Substitutions in a minibinder against a bacterial mRNA interferase

This site on a bacterial mRNA interferase mixes exposed hydrophobic side chains with arginines and an aspartate. A binder has to cover the nonpolar surface while accommodating the charges right beside it.

Target sequence: MNGSFPHRGEIYLASLRTRPARRKVRPVLVVSPDVRNRWAGDILAAPISTHMRPAPTHVLLDRGEGGLPHASVVKCEQITCLDKTLLGPRPLGRPLSLERMREIERALLISLGVFTLPALPAA

Starting minibinder, 63 residues: MTEEEEKALYERADRLAREYLKKNGATVEALLEFKKNNPELQPYAGIGPLVKELQELADEAEE

The predicted pose of the binder on its target:
């Protein structure tokens, strides 16, 4: 039994709180580092949706990535701290590629305002 | 590094970052200041403490 904890880059079905005080099951991408995923009771996750809306904080995933049945978008601006017990028992598939996780990381930095670059000249 | 050492560093980093944010405000600026002042803990103090403090503040405001 490899991975007694959720790993960064894996997608799980999770029970997410919505407003008003309701819970819905949605796919989520685990974005927290594995040191947190291993030792904490909670993890950081970004929800996934099939509603395609362009945004610098959204990352498009193809069908099959992370085990997803349909093309989807990761909404990094909606990152949340989630109790591990709210995750389904197994990831939907293999972790996202390193390339995808780099896109996710950039979108997370944009979402937090941590990564601000001066305007670059036109390519 | 042993698993015991990794766990201890993670737990210390998480606790101290959370305490710092409670005292100084749950902001990106405060988190970055904590990480700058605690370089030995910086690899274990990601954005988790900030997200959790903000979530707790949001939960309190709901009441």
């Amino acid at each position: 039994m490899n991975g007694s904890f959720p790993h960064r880059g894996e997608i799980y079905l999770a029970s997410l709180r919505t407003r008003p005080a309701r819970r819905k099951v949605r796919p989520v991408l685990v974005v927290s580092p594995d040191v947190r995923n291993r030792w904490a009771g909670d993890i950081l996750a970004a929800p996934i949706s099939t509603h395609m809306r362009p945004a610098p904080t959204h990352v498009l995933l193809d069908r099959g990535e992370g085990g997803l049945p349909h093309a989807s978008v990761v909404k990094c601006e909606q990152i949340t701290c989630l109790d591990k017990t709210l995750l389904g028992p197994r990831p939907l598939g293999r972790p996202l590629s390193l390339e995808r996780m780099r896109e996710i990381e950039r979108a997370l930095l944009i979402s937090l305002g941590v990564f601000t670059l001066p305007a670059l000249p036109a390519a | 590094m042993t698993e015991e050492e990794e766990k201890a560093l993670y737990e210390r980093a998480d606790r101290l970052a959370r305490e710092y944010l409670k005292k100084n405000g749950a902001t990106v600026e405060a988190l970055l200041e904590f990480k700058k002042n605690n370089p030995e803990l910086q690899p274990y103090a990601g954005i988790g403490p900030l997200v959790k403090e903000l979530q707790e503040l949001a939960d309190e405001a709901e009441e």

In the starting design, binder helix 1 lies against target V35, R36, R38, W39 and A40. Binder helix 3 meets target R19, D42, L44, T80, C81 and L112. All structures and effects on binding described here are computed, not measured. Substitutions always refer to the binder, and each trial starts from the best design so far.

Trial 1. The prediction for E6N+Q55I is a setback. Binder E6 originally rests against target V35, pairs with R38 and hydrogen-bonds to W39, while binder Q55 hydrogen-bonds to target T80 and the C81 backbone. The variant cannot be placed reliably on the target. Loss of these polar links is a plausible cause, but neither substitution can be singled out.

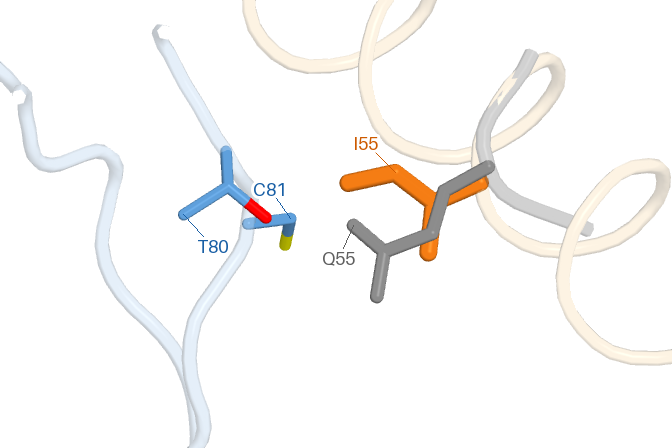
Q55I overlaid on the earlier pose, with the old side chain gray, the new one orange, and target T80 and C81 blue. Dashes in these pictures mark polar contacts in a single prediction; a bond that most other predictions lack is treated as absent in the text.

Trial 2. In silico, D14W+G48N should lower affinity for the target. Binder D14 forms a salt bridge with target R36, and binder G48 only grazes target R36 and L44. The pair removes a negative charge and adds bulk near the same arginine. Either could be responsible, and no dependable binding geometry emerges to distinguish them.

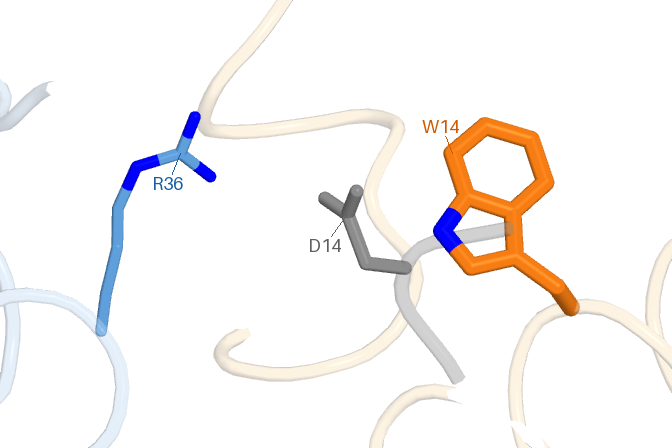
D14W overlaid on the earlier pose, beside target R36.

Trial 3. With E62D, the binder is predicted to bind the target about as tightly. Glutamate reaches target R19 to form a salt bridge, whereas the shorter aspartate holds no lasting contact. This suggests that the ion pair at the end of helix 3 contributes little. The substitution is not kept.

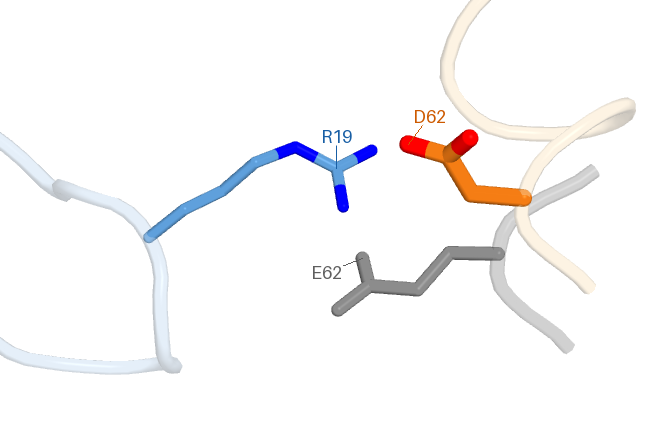
E62D with target R19.

Trial 4. Checked in silico, E40P+P49A looks like a downgrade. Binder E40 lies in a loop with no stable target contact, and P49 in helix 3 just brushes target R36. The variant's placement is uncertain, and the original contacts do not explain the result. Adding one proline and removing another may alter the backbone that positions helix 3.

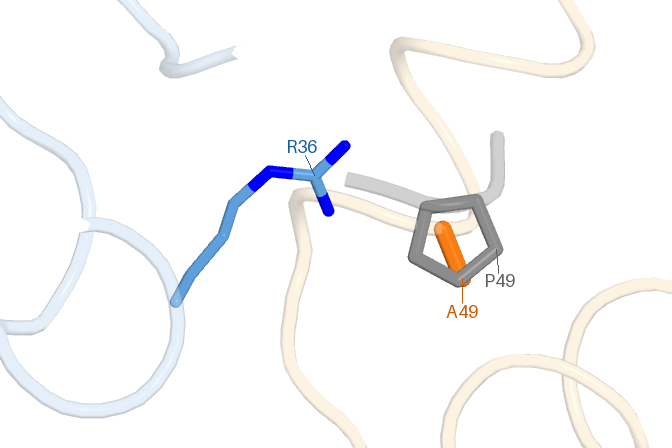
P49A with target R36.

Trial 5. With Q55L, the modelled complex seems more loosely bound. Leucine is similar to glutamine in size but lacks the amide that hydrogen-bonds to target T80 and the C81 backbone. As with the isoleucine variant in trial 1, no reliable bound arrangement results, suggesting that this position needs a polar group.

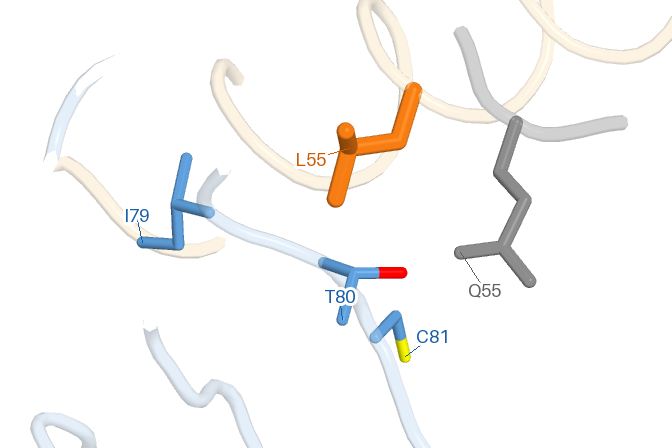
Q55L near target I79, T80 and C81.

Trial 6. With E6K installed, the design is expected to be an inferior binder. A positive side chain replaces the carboxylate that engages target R38 and W39. Repulsion from R38 and loss of those bonds are reasonable explanations, although the variant's position is too uncertain to assign contacts. The starting sequence remains the best design so far.

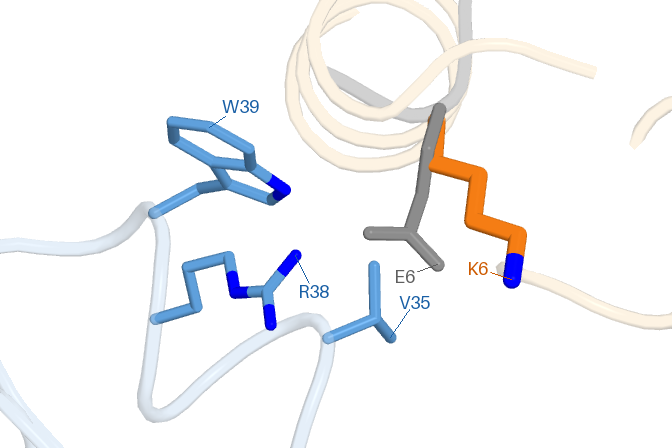
E6K overlaid on the earlier pose, with target V35, R38 and W39.

Trial 7. For E3D, the computed result is an improvement. Near the start of helix 1, both acids form a salt bridge with target R38 and lie against W39, so the contacts alone do not explain the gain. The shorter aspartate may hold the same interactions with less flexibility to lose. E3D is carried forward.

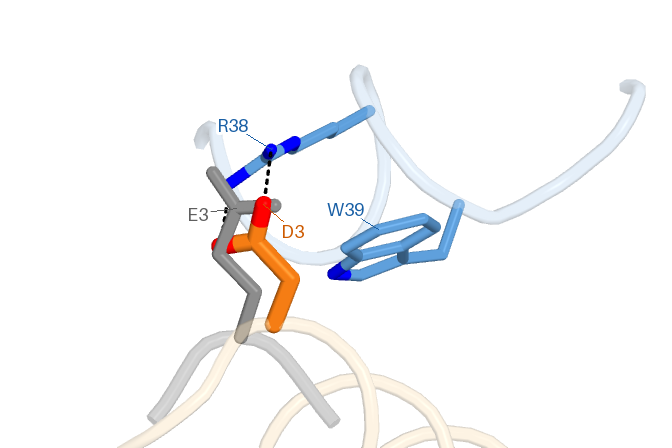
E3D with target R38 and W39.

Trial 8. In silico, Y10F should raise affinity substantially. The ring on helix 1 still sits among target V35, R36, W39 and A40, but the hydrogen bond to R36 disappears with the hydroxyl. Binder E6 also gains packing against target W39. The hydroxyl may cost more to remove from water than its hydrogen bond repays. Y10F joins E3D in the best design so far.

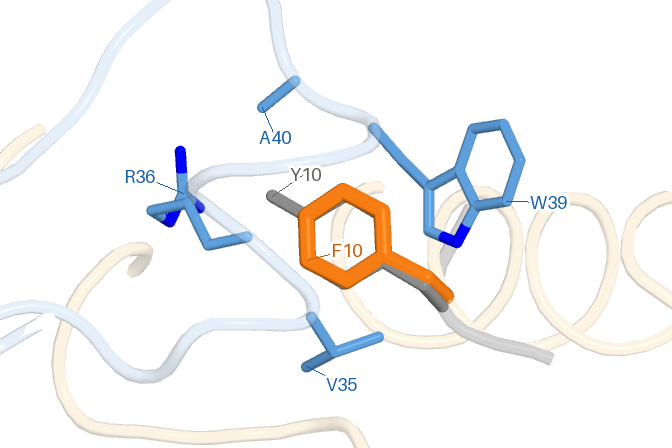
Y10F among target V35, R36, W39 and A40.

Trial 9. With F10Y+G48A, the binder is predicted to bind far less tightly. Tyrosine regains its hydrogen bond to target R36, and alanine presses against target R36 and L44, which glycine scarcely reaches. Reversing the previous gain probably explains at least part of the loss, and the share due to the added methyl group is unresolved.

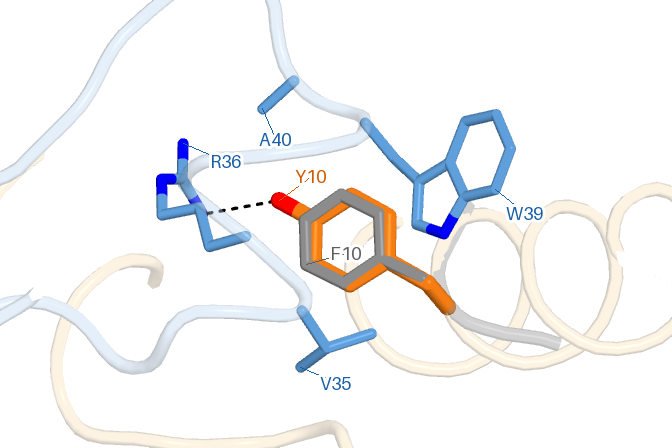
F10Y among target V35, R36, W39 and A40.

Trial 10. Evaluated computationally, G48I looks like a major downgrade. A bulky, branched side chain replaces glycine where helix 3 passes target R36 and L44, and the variant has no trustworthy docked position. The slight contact made by glycine may therefore reflect a tight approach with little room to fill.

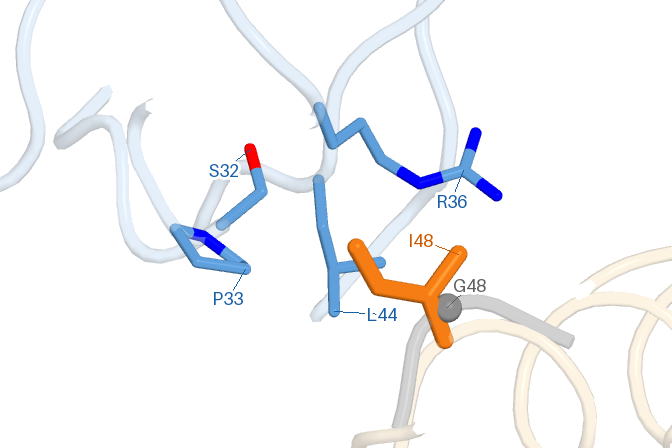
G48I near target S32, P33, R36 and L44.

Trial 11. With G48E, the modelled complex seems much more loosely bound. Glutamate contacts target S32, P33, R36 and L44 but forms no salt bridge with the arginine. Meanwhile, packing is lost between binder E6 and target W39, and between binder V51 and target T80. Accommodating the side chain appears to disturb both contacting helices.

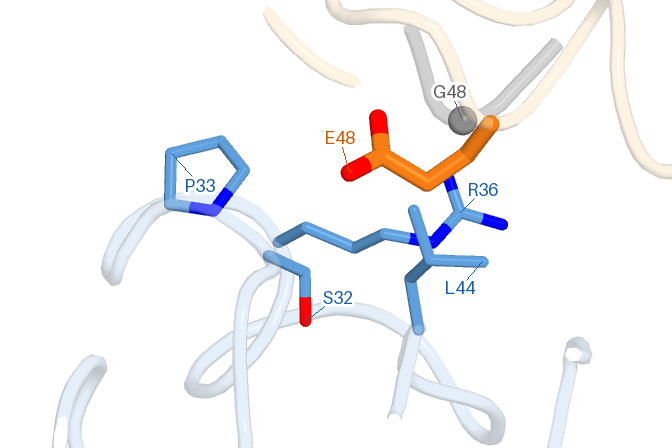
G48E with target S32, P33, R36 and L44.

Trial 12. With K35R+Y44F installed, the design is expected to be a superior binder. On binder helix 2, arginine lies against target P121, where lysine had no persistent contact. In the binder loop, phenylalanine keeps the contact that tyrosine made with target V35. Either the added packing or the less polar ring could account for the gain. Both substitutions are carried forward.

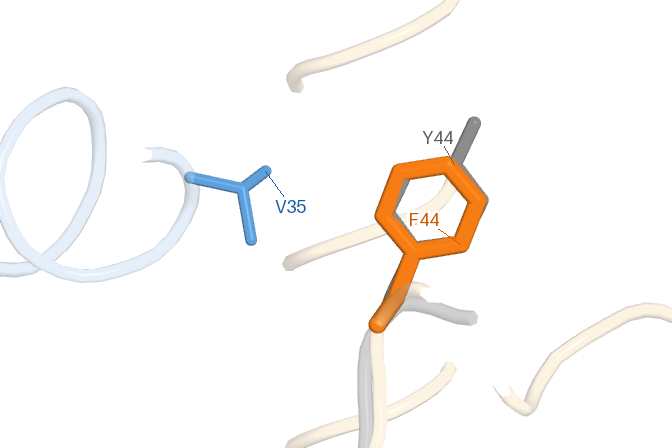
Y44F with target V35.

Trial 13. The prediction for I47L+V51I is a roughly neutral change. On helix 3, position 47 keeps target L112 but loses L44, while position 51 retains target L44, I79 and T80. The salt bridge from binder E62 to target R19 also drops out. This largely nonpolar patch seems to tolerate the exchange of aliphatic shapes, and neither substitution is kept.

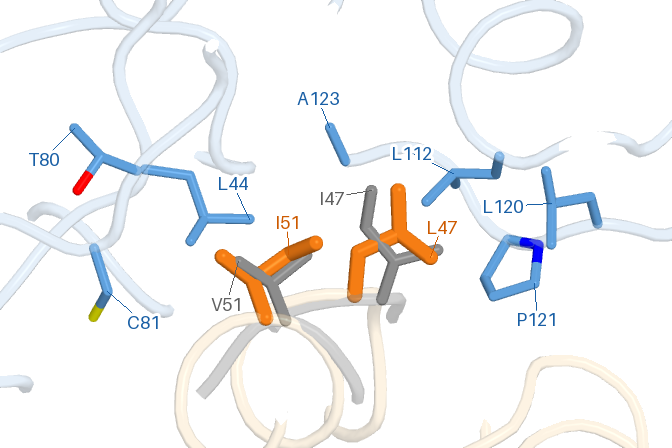
I47L+V51I with target residues including L44, T80, C81 and L112.

Trial 14. In silico, V51I alone should leave affinity about the same. Isoleucine touches target L44, I79 and T80, just as valine does. Both side chains are hydrophobic and branch next to the backbone, and the extra carbon apparently fits without adding a useful interaction. Valine stays.

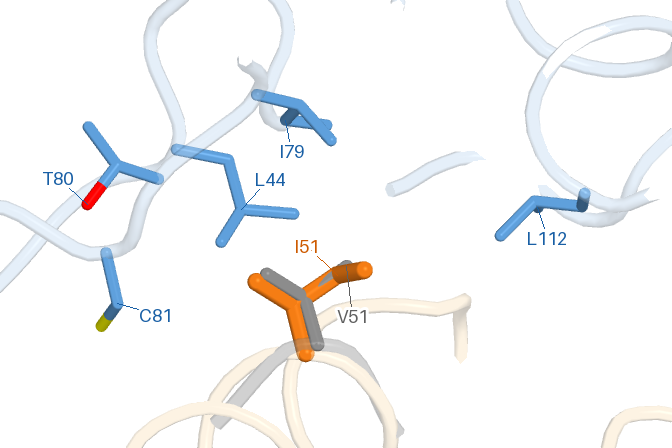
V51I with target L44, I79, T80, C81 and L112.

Trial 15. With D3E+A8K, the binder is predicted to bind less tightly. Glutamate at position 3 keeps the salt bridge to target R38 and packs against R38 and W39, but binder E6 loses its own bridge to R38. Position 8 makes no sustained target contact in either form. The longer acid may compete with E6 for the arginine, which agrees with trial 7, although an effect of A8K cannot be excluded.

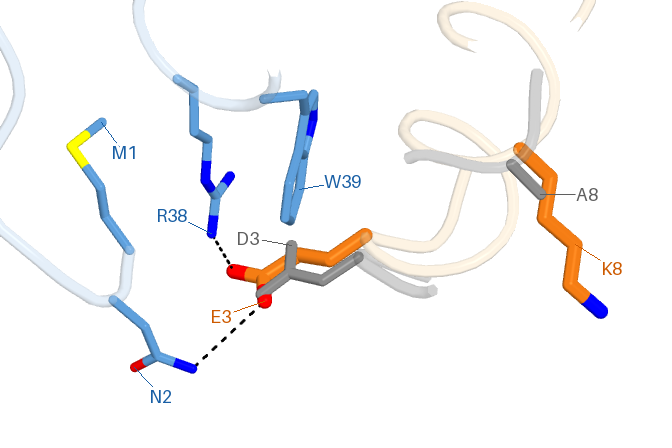
D3E+A8K with target M1, N2, R38 and W39.

Trial 16. Checked in silico, K36R+V51I makes little difference. Binder position 36, on helix 2, has no stable contact as lysine or arginine, and isoleucine again meets target L44, I79 and T80. Binder K52 gains packing against target D42 without evident benefit. The best design so far is unchanged.

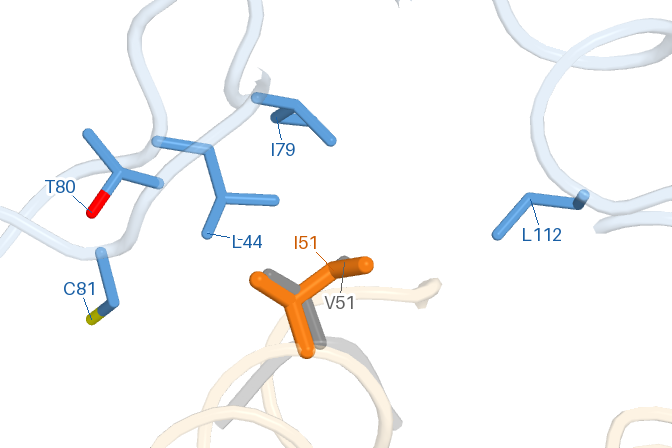
V51I beside target L44, I79, T80, C81 and L112.

Trial 17. With G48S, the modelled complex seems far more loosely bound. Serine packs against target R36 and L44, and binder E62 loses its bridge to target R19. That bridge is an unlikely explanation, since its loss is tolerated in trials 3 and 13. More probably, even a small side chain obstructs the close approach of helix 3, which fits the poorer outcome of every variant replacing G48.

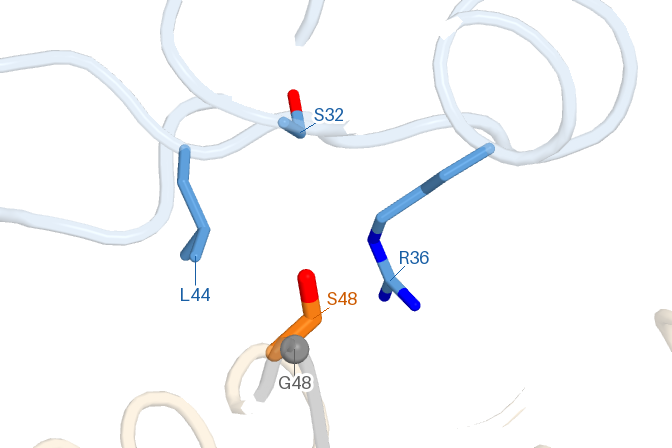
G48S with target S32, R36 and L44.

Trial 18. With L31W installed, the design is expected to be a weaker binder. Neither residue at this helix 2 position holds a target contact, yet binder I47 loses target L44 and binder E62 loses target R19. Similar losses are tolerated in trial 13, so they do not fully explain the outcome. The large indole may disturb the packing of the binder's own helices.

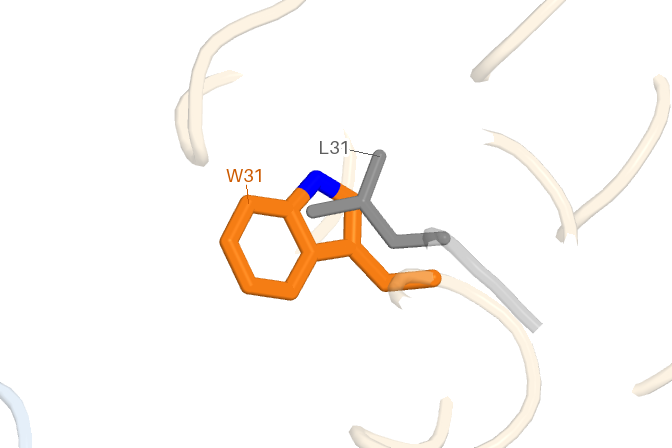
L31W, with no target residue near enough to be drawn.

Trial 19. For D3P, the computed result is a setback. Proline still lies against target W39 but has no charge with which to pair with R38. Packing alone thus appears insufficient at this position, although proline could also alter the start of helix 1. Aspartate stays.

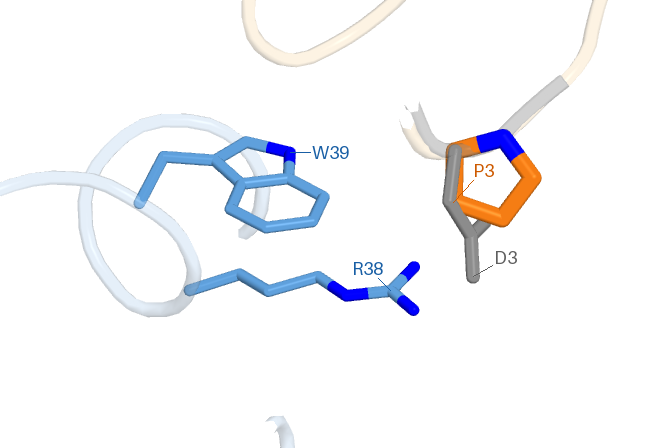
D3P with target R38 and W39.

The best design overall comes from trial 12 and carries E3D+Y10F+K35R+Y44F. It is predicted to bind far better than the starting design, and its interface is modelled with confidence.

Final sequence: MTDEEEKALFERADRLAREYLKKNGATVEALLEFRKNNPELQPFAGIGPLVKELQELADEAEE

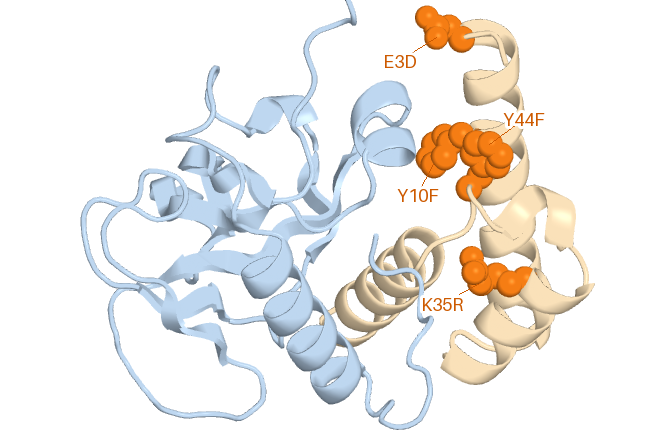
The final complex, with the target pale blue, the binder pale orange and the side chains that differ from the start as orange spheres.

On binder helix 1, the predictions favor a nonpolar aromatic ring flanked by acids. F10 covers target V35, R36, W39 and A40, and does much better there than tyrosine. Aspartate at position 3 and glutamate at position 6 share target R38 and contact W39, while binder D14 pairs with target R36. Elsewhere, binder F44 on target V35 and binder R35 on target P121 are favored as a pair. Binder V28 and L32 meet target V114 and L117 in the final model, although neither is varied.

On helix 3, the predictions favor glycine at position 48, aliphatic side chains at positions 47 and 51 around target L44, and a hydrogen-bonding glutamine at position 55 for target T80 and C81. Binder K52 pairs with target D42, while the bridge from binder E62 to target R19 appears dispensable. The changes to avoid are removing the acids that face target R38, restoring the hydroxyl at position 10, placing tryptophan at position 31, making position 55 hydrophobic, and adding a side chain at position 48.